# Designing a minibinder against a putative pre-16S rRNA nuclease

The surface this binder covers on its target, a putative pre-16S rRNA nuclease, is mostly helical, with nonpolar side chains lying among charged ones. The binder is a 71-residue minibinder that meets it mainly through its first helix.

Target sequence: MARIISIDYGKRRTGIAVTDPLQIIANGLATVSTSQLYRFLVDYMSKEQVERIVIGKPMQPNGKPSENLARVQQFVAQWKKTHPDVPIDYVDERFTSVLAHRAMIDGGLHKKARQDKALVDEISATIILQSYMEGRRNSR

Starting binder sequence: SEERVRRFLAKLKKYAIILTMIFSRQIEYDVKDAVENDGEDEEDAAERFLKKYRKKLRRKLRQRVIDFLNQ

Backbone model:
Amino acid sequence: MARIISIDYGKRRTGIAVTDPLQIIANGLATVSTSQLYRFLVDYMSKEQVERIVIGKPMQPNGKPSENLARVQQFVAQWKKTHPDVPIDYVDERFTSVLAHRAMIDGGLHKKARQDKALVDEISATIILQSYMEGRRNSR
Amino acid sequence: SEERVRRFLAKLKKYAIILTMIFSRQIEYDVKDAVENDGEDEEDAAERFLKKYRKKLRRKLRQRVIDFLNQ
């Protein structure tokens, strides 16, 4: 029984979500500075069993790469090199932002979002993780 | 169609997850404020705000369903 971690990789900040060990529920874990992401993951995995990492692939809705794609690819390549025993997989995030934006408006986060950027980042990572879990279910 | 309904239900689930995260954070703020500024018992404040945000969540989900059915 091992957790799945999801990453919403940003230029300066990275949102992180994680499952329970039974992979039933996805929850926000943290927002860290992107420069500290690798160290955070290594430290977390020293205390918790992690089966795999999933990371949002930043693509525009038309299927073209987003600005951040090269940074994500570099992180993924480095992770595979240094942690071949913990797989890292992409998740399509093209439409996550529209749904998240709608829900944040409806929940009133717009007024508090300027004060709680970590919550926004953690929401994004949680939706990436939820999408991954649902994709595994629907592929059967 | 069944596929259209299935896609809607998947989107609704993600929407509910996001609202739950937002409302959980708002509950934390409201409980802290009630305890610190009004001297309210923490468990009583938590129960009251949990009920408030459960009702709000239900209303928001209902509205999304209504909007879908009117397409």
């Amino acid at each position: 029984m091992a957790r799945i971690i999801s990453i919403d990789y940003g230029k300066r900040r990275t949102g992180i979500a994680v499952t329970d060990p039974l992979q039933i529920i996805a929850n926000g874990l943290a927002t860290v500075s992107t420069s500290q992401l690798y160290r955070f993951l290594v430290d977390y995995m020293s205390k918790e069993q992690v089966e795999r990492i999933v990371i949002g692939k930043p693509m525009q809705p038309n299927g073209k790469p987003s600005e951040n794609l090269a940074r994500v690819q570099q992180f993924v390549a480095q992770w595979k090199k240094t942690h071949p025993d913990v797989p890292i997989d992409y998740v399509d995030e093209r439409f996550t932002s529209v749904l998240a934006h709608r829900a944040m408006i409806d929940g009133g986060l717009h007024k508090k979002a300027r004060q709680d950027k970590a919550l926004v980042d953690e929401i994004s990572a949680t939706i990436i993780l939820q999408s991954y879990m649902e994709g595994r279910r629907n592929s059967r | 169609s069944e596929e259209r309904v299935r896609r809607f239900l998947a989107k609704l689930k993600k929407y509910a997850i996001i609202l739950t995260m937002i409302f959980s954070r708002q509950i934390e703020y409201d409980v802290k404020d009630a305890v610190e500024n009004d001297g309210e018992d923490e468990e009583d404040a938590a129960e009251r705000f949990l009920k408030k945000y459960r009702k709000k969540l239900r209303r928001k989900l209902r509205q999304r369903v209504i909007d879908f059915l009117n397409q």

Every structure and binding effect described here is computed rather than measured. Each variant is compared with the incumbent, the best design so far, and substitutions always refer to the binder.

1. The binder's Tyr15, in the first helix, rests against the target's Leu99, Arg102, Ala103 and Asp106, and hydrogen-bonds to Asp106. What does Y15K do to affinity for the target?

Result: Nothing meaningful; predicted affinity holds steady, and the starting design remains the incumbent. Lys15 only grazes Asp106, but the binder shifts, bringing its Lys14 against target Gln130 and its Ile17 against target Ile25. These contacts may offset the loss of the ring.

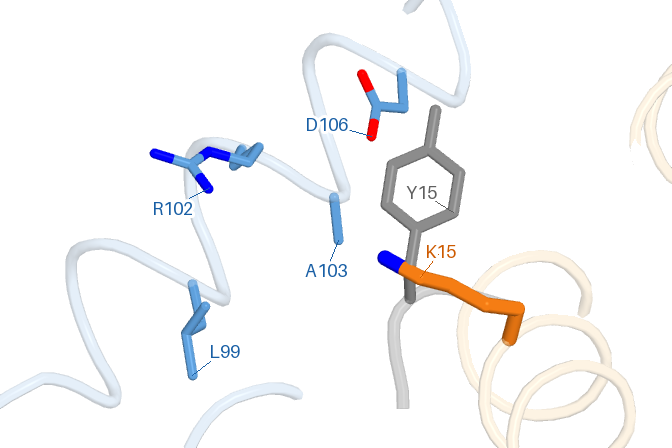
Y15K beside target Leu99, Arg102, Ala103 and Asp106, with the old side chain gray, the new one orange and target residues blue. Only one of the repeated predictions is pictured each time, with dashes for its possible hydrogen bonds; the text counts only contacts that most of the models share.

2. Farther along the helix, binder Ile22 touches the target's Met104, Gly107 and Ile123. Would I22K tighten or loosen the grip?

Result: Loosen it greatly, by prediction. The variant has no reliable placement on the target. A likely reason is the cost of drawing a charged group out of water into nonpolar surroundings.

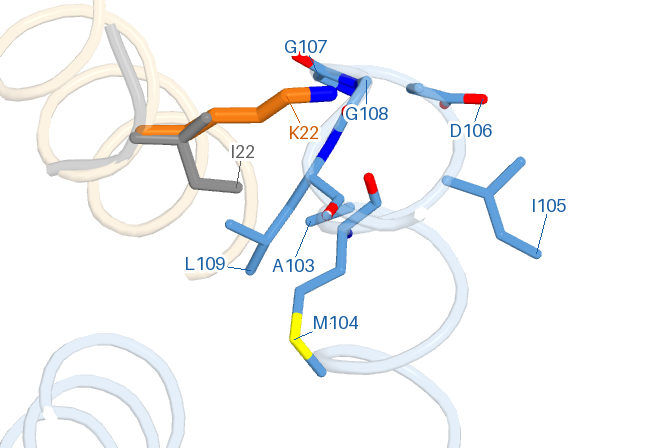
I22K laid onto the earlier design's pose, near target Met104, Gly107 and Leu109.

3. I22W puts a large aromatic side chain at the same position, where isoleucine meets target Met104, Gly107 and Ile123. Does it favour binding or disfavour it?

Result: Disfavours it, as computed, and the binder's position is uncertain. Since lysine and tryptophan both lose ground, the site probably needs a side chain that is compact as well as nonpolar.

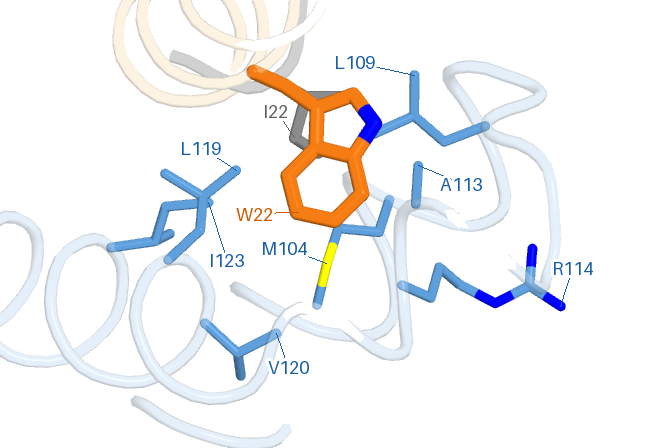
I22W with target Met104, Leu109, Leu119 and Ile123.

4. Binder Arg25, also in the first helix, forms a salt bridge with target Asp116 and leans on target Leu119. What does R25I do to affinity?

Result: Lowers predicted affinity, with no dependable bound arrangement. Isoleucine could offer nonpolar contact to a leucine, but it cannot pair with an aspartate, which may account for the loss.

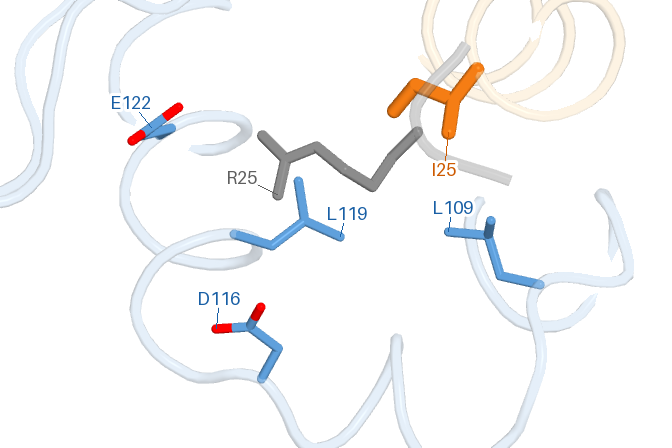
R25I with target Asp116, Leu119 and Glu122.

5. Y15I exchanges the binder ring lying across target Leu99, Arg102, Ala103 and Asp106 for a smaller, branched side chain. Would it tighten or loosen the grip?

Result: Neither, the prediction suggests, so the incumbent stays. Ile15 makes no lasting target contact. The binder shifts as it does with Y15K, gaining contacts with target Gln130 and Ile25 that may compensate, while its Ile18 leaves target Ala100 and Ile127.

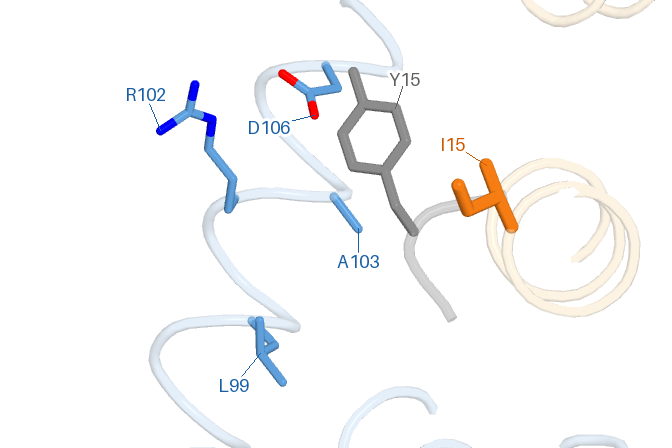
Y15I with target Leu99, Arg102, Ala103 and Asp106.

6. Y15L places leucine, an isomer of isoleucine, at that position, again removing the ring and its hydrogen bond to target Asp106. Does it favour binding or disfavour it?

Result: Disfavours it in the modelling, which cannot seat the binder with any certainty. The contacts do not explain why leucine fares worse than isoleucine or lysine.

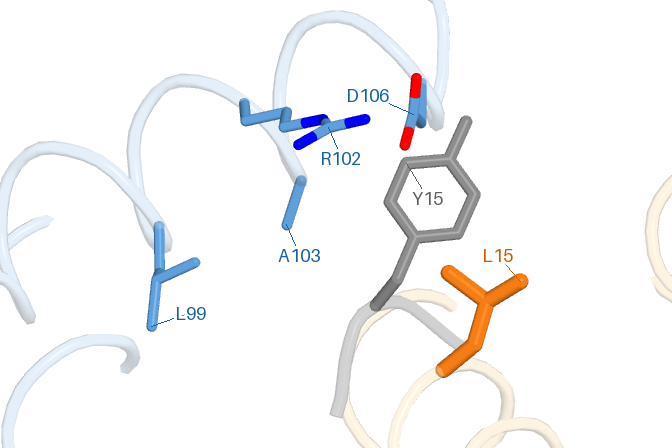
Y15L with target Leu99, Arg102, Ala103 and Asp106.

7. R25M substitutes a flexible, uncharged chain for the binder arginine that reaches target Asp116 and Leu119. What does it do to affinity?

Result: Lowers it, by computation, and no clear binding mode emerges. Methionine keeps much of arginine's reach, so this result and R25I together suggest that the charged tip matters.

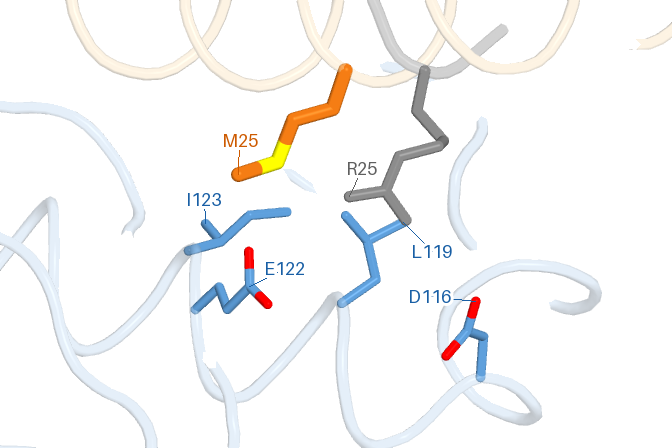
R25M with target Asp116, Leu119, Glu122 and Ile123.

8. Binder Met21, in the first helix, lies against Glu122, Ile123 and Thr126 on a target helix. Would M21H tighten or loosen the grip?

Result: Loosen the predicted grip. The complex is too uncertain to read new contacts from, but a rigid, polar ring plausibly follows this surface less well than methionine's flexible chain.

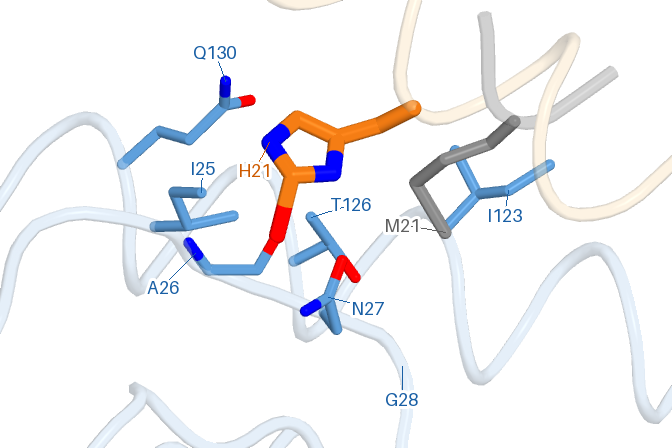
M21H with target Ile25, Ile123, Thr126 and Gln130.

9. M21N sets a short amide where the binder's methionine touches target Glu122, Ile123 and Thr126. Does it favour binding or disfavour it?

Result: Disfavours it, as modelled, again without a trustworthy placement. Asparagine is shorter and more polar than methionine, so it probably gives up nonpolar contact.

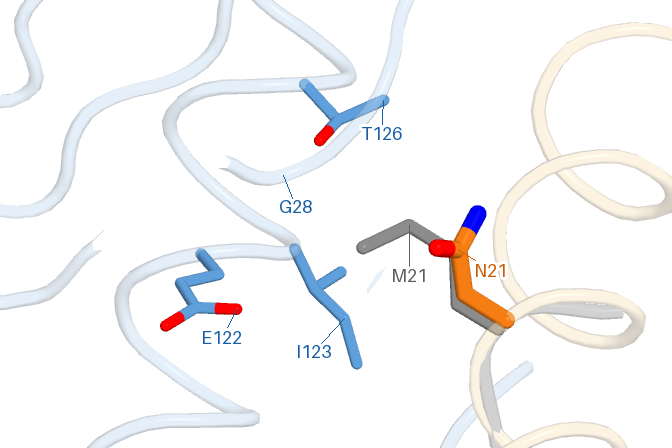
M21N laid onto the earlier design's pose, near target Glu122, Ile123 and Thr126.

10. M21I keeps a nonpolar binder residue facing target Glu122, Ile123 and Thr126, but one that branches near the backbone. What does it do to affinity?

Result: Lowers expected affinity and leaves the binding geometry unresolved. Nonpolar character alone seems insufficient. All three substitutions here are consistent with a need for methionine's long, unbranched shape.

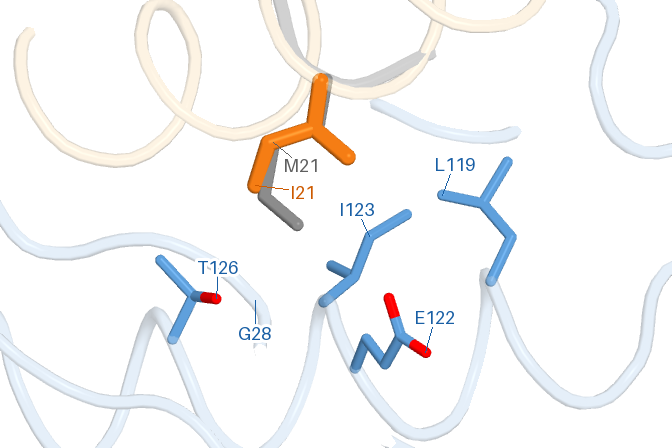
M21I laid onto the earlier design's pose, near target Leu119, Glu122, Ile123 and Thr126.

11. Binder Lys14, in the first helix, touches the target's Ile127, hydrogen-bonds to its Ser131 and forms a salt bridge with its Glu134. Would K14L tighten or loosen the grip?

Result: Tighten it greatly, by prediction, and this variant becomes the incumbent. Leu14 settles against target Ala100 and Gln130. Binder Phe8 now meets target Leu99, while binder Lys13 touches target Ile25 and hydrogen-bonds to the backbone of target Ile24. Leucine probably suits this partly nonpolar spot and lets the helix seat better. Lysine's polar bonds may be worth less than they appear, because water competes for the same groups.

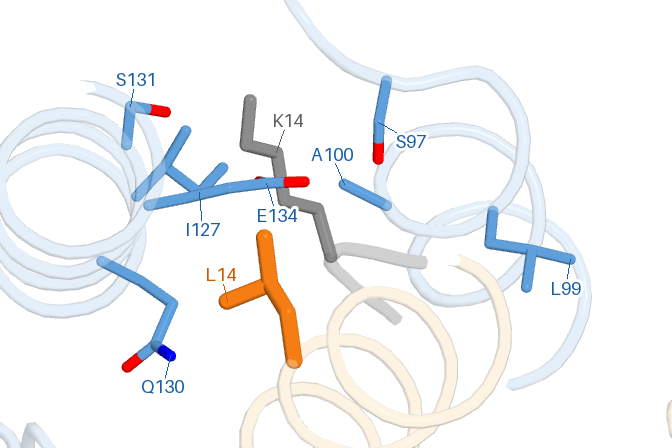
K14L with target Ala100, Ile127, Gln130, Ser131 and Glu134.

12. In the incumbent, now carrying K14L, binder Arg25 lies along the target's Asp116 and Leu119 and forms salt bridges with its Asp116 and Glu122. Does R25Y favour binding or disfavour it?

Result: Strongly disfavours it, as computed, and the variant finds no convincing seat. Tyrosine supplies bulk and a hydroxyl group, but these acidic neighbours appear to call for a positive charge.

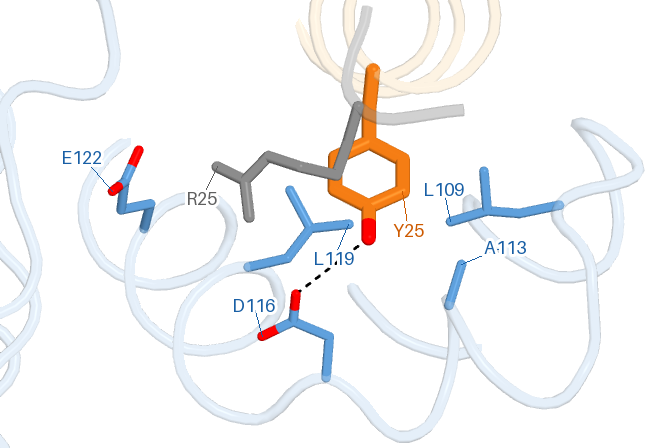
R25Y with target Asp116, Leu119 and Glu122.

13. Binder Tyr15 still covers target Leu99, Arg102, Ala103 and Asp106, with its hydrogen bond to Asp106 intact. What does Y15Q do to affinity?

Result: Lowers predicted affinity sharply. Gln15 keeps no stable hold on the target. The binder's Phe8 and Lys11 lose target Leu99 and its Leu14 loses target Ala100, although its Ile22 and Gln26 gain contacts. The ring may help seat this stretch of helix. The tolerated Y15K and Y15I belong to the design with Lys14, so the difference could lie in the background as well as the side chain.

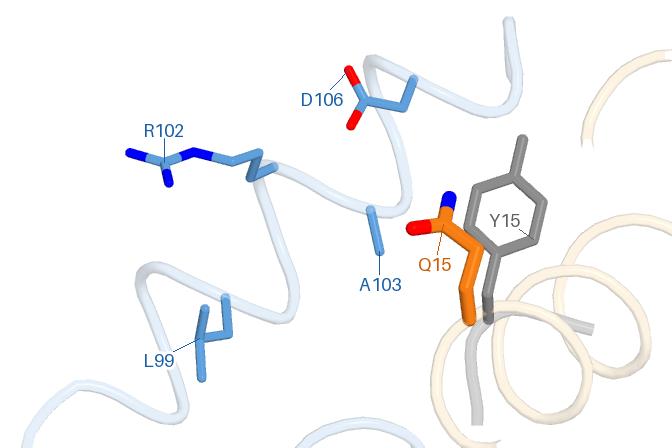
Y15Q with target Leu99, Arg102, Ala103 and Asp106.

14. Lys60 reaches from the binder's second helix to rest against target Asp106. Would K60L tighten or loosen the grip?

Result: Tighten it, the modelling says, and K60L joins K14L in the incumbent. Leu60 also rests against Asp106, while binder Phe8 loses its contact with target Leu99. The lysine has no salt bridge to give up, which may make it easy to replace, but the contacts do not explain the gain.

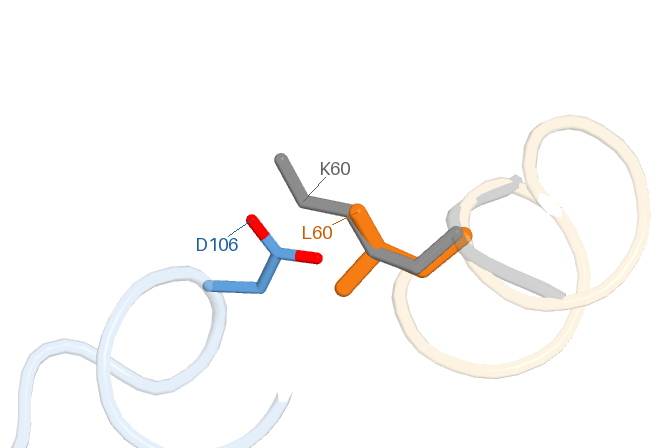
K60L with target Asp106.

15. R25P puts proline in place of the binder arginine that pairs with target Asp116 and Glu122 and touches target Leu119. Does it favour binding or disfavour it?

Result: Disfavours it, by prediction. Pro25 only brushes Leu119, the salt bridges vanish, and binder Gln26 trades its hydrogen bond with target Lys112 for one to the backbone of target Gly107. Proline may strain the helix, but lost charge is the likely cause shared by every substitution here.

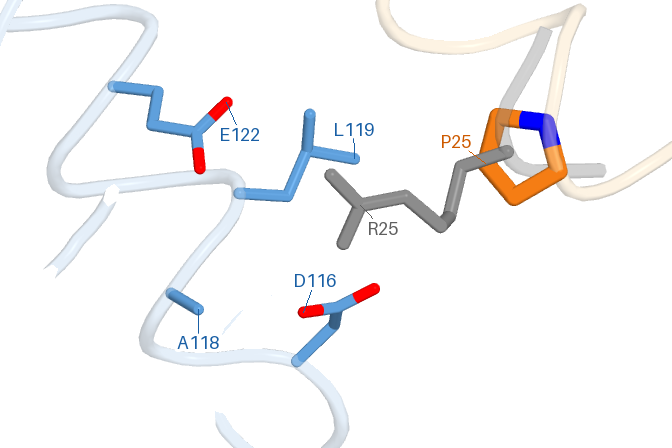
R25P with target Asp116, Leu119 and Glu122.

16. Binder Ile18, in the first helix, sits among the target's Ala100, Ala103, Ile123 and Ile127. What does I18L, which moves a branch along the side chain, do to affinity?

Result: Lowers computed affinity. Leu18 keeps Ala100, Ala103 and Ile127 but touches target Thr126 in place of Ile123. Binder Phe23 gains contact with target Gly107. Isoleucine's branching probably fits this nonpolar patch more closely, even though the two residues are the same size.

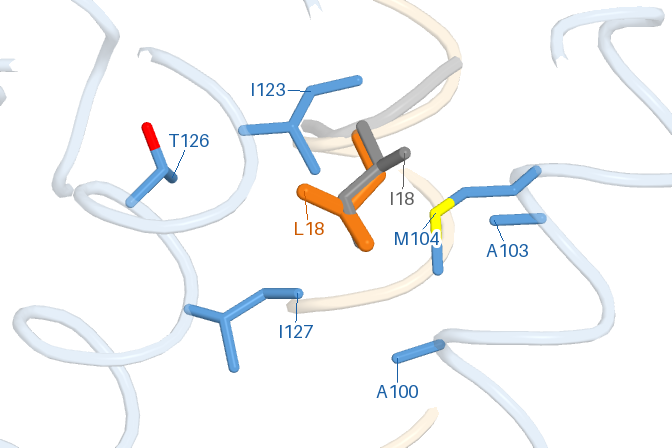
I18L with target Ala100, Ala103, Ile123, Thr126 and Ile127.

17. Binder Gln26, in the first helix, lies against target Lys112 and hydrogen-bonds to it. Would Q26F tighten or loosen the grip?

Result: Tighten the predicted grip, and Q26F is carried forward with K14L and K60L. Phe26 rests on Lys112 and on Gly108 in a target loop, and binder Phe23 gains contact with target Gly107. A flat ring can cover the exposed backbone of a glycine and the carbon chain of a lysine, which may outweigh the lost hydrogen bond.

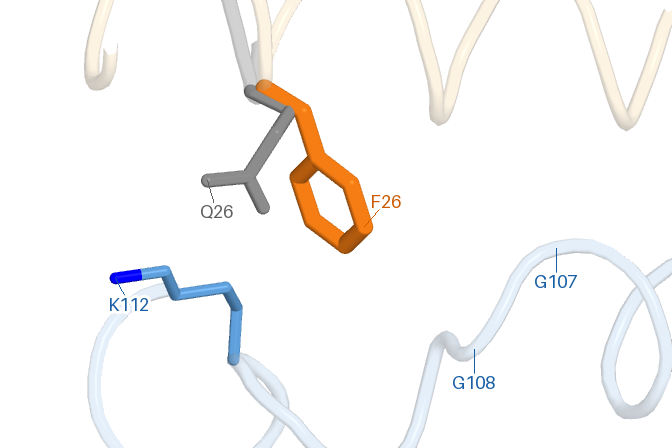
Q26F with target Gly107, Gly108 and Lys112.

18. Binder Ala10, early in the first helix, touches target Glu134. Does A10E favour binding or disfavour it?

Result: Neither, it seems from the computation, and the incumbent keeps alanine. Glu10 forms a salt bridge with target Arg137 but also sits near the negative charge of Glu134. Binder Leu14 loses target Ile127, and binder Ile17 loses target Gln130. The gain and the costs may roughly cancel.

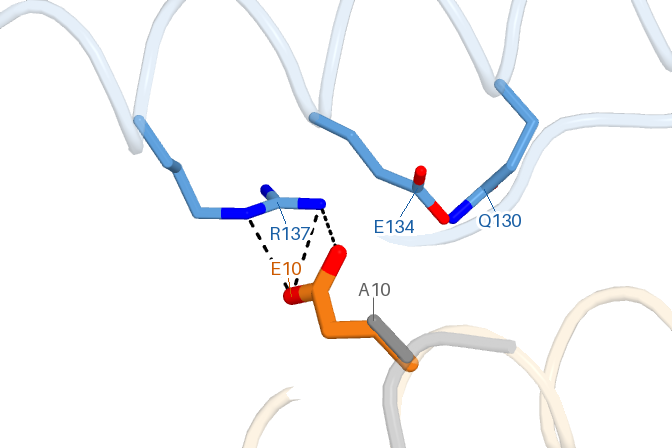
A10E with target Gln130, Glu134 and Arg137.

The best design overall carries K14L, Q26F and K60L. It is predicted to bind far better than the starting design, with a confidently modelled interface.

Final binder sequence: SEERVRRFLAKLKLYAIILTMIFSRFIEYDVKDAVENDGEDEEDAAERFLKKYRKKLRRLLRQRVIDFLNQ

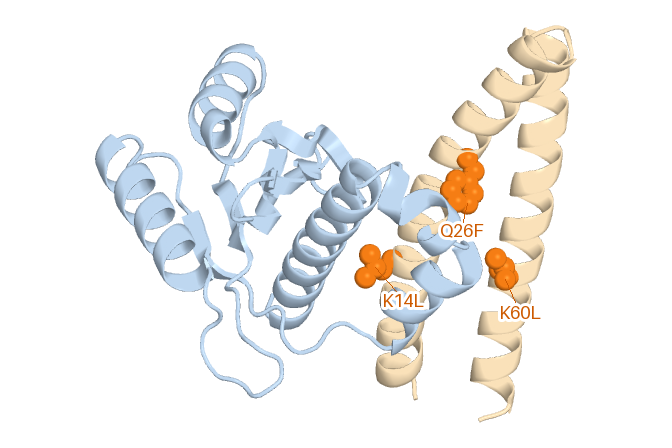
The whole final complex, with the target pale blue, the binder pale orange and the side chains that differ from the start as orange spheres.

What does this target want from a binder? The predictions favour a helix with a closely fitted nonpolar face. Binder position 14 does far better with leucine than lysine, lying against target Ala100, Ile127 and Gln130. Isoleucine suits positions 18 and 22, and flexible methionine suits position 21, all three touching target Ile123. Tyrosine is worth keeping at position 15, where it covers a target helix and hydrogen-bonds to its Asp106, although the starting design tolerates some replacements.

Around that face, the predictions favour arginine at binder position 25 to pair with target Asp116 and Glu122, phenylalanine at 26 against target Gly108 and Lys112, and leucine over lysine at 60. They argue against removing the charge at 25, adding charge or great bulk at 22, using polar or branched side chains at 21, moving the branch at 18, and placing leucine or glutamine at 15. Glutamate at position 10, between opposite target charges, brings no predicted benefit.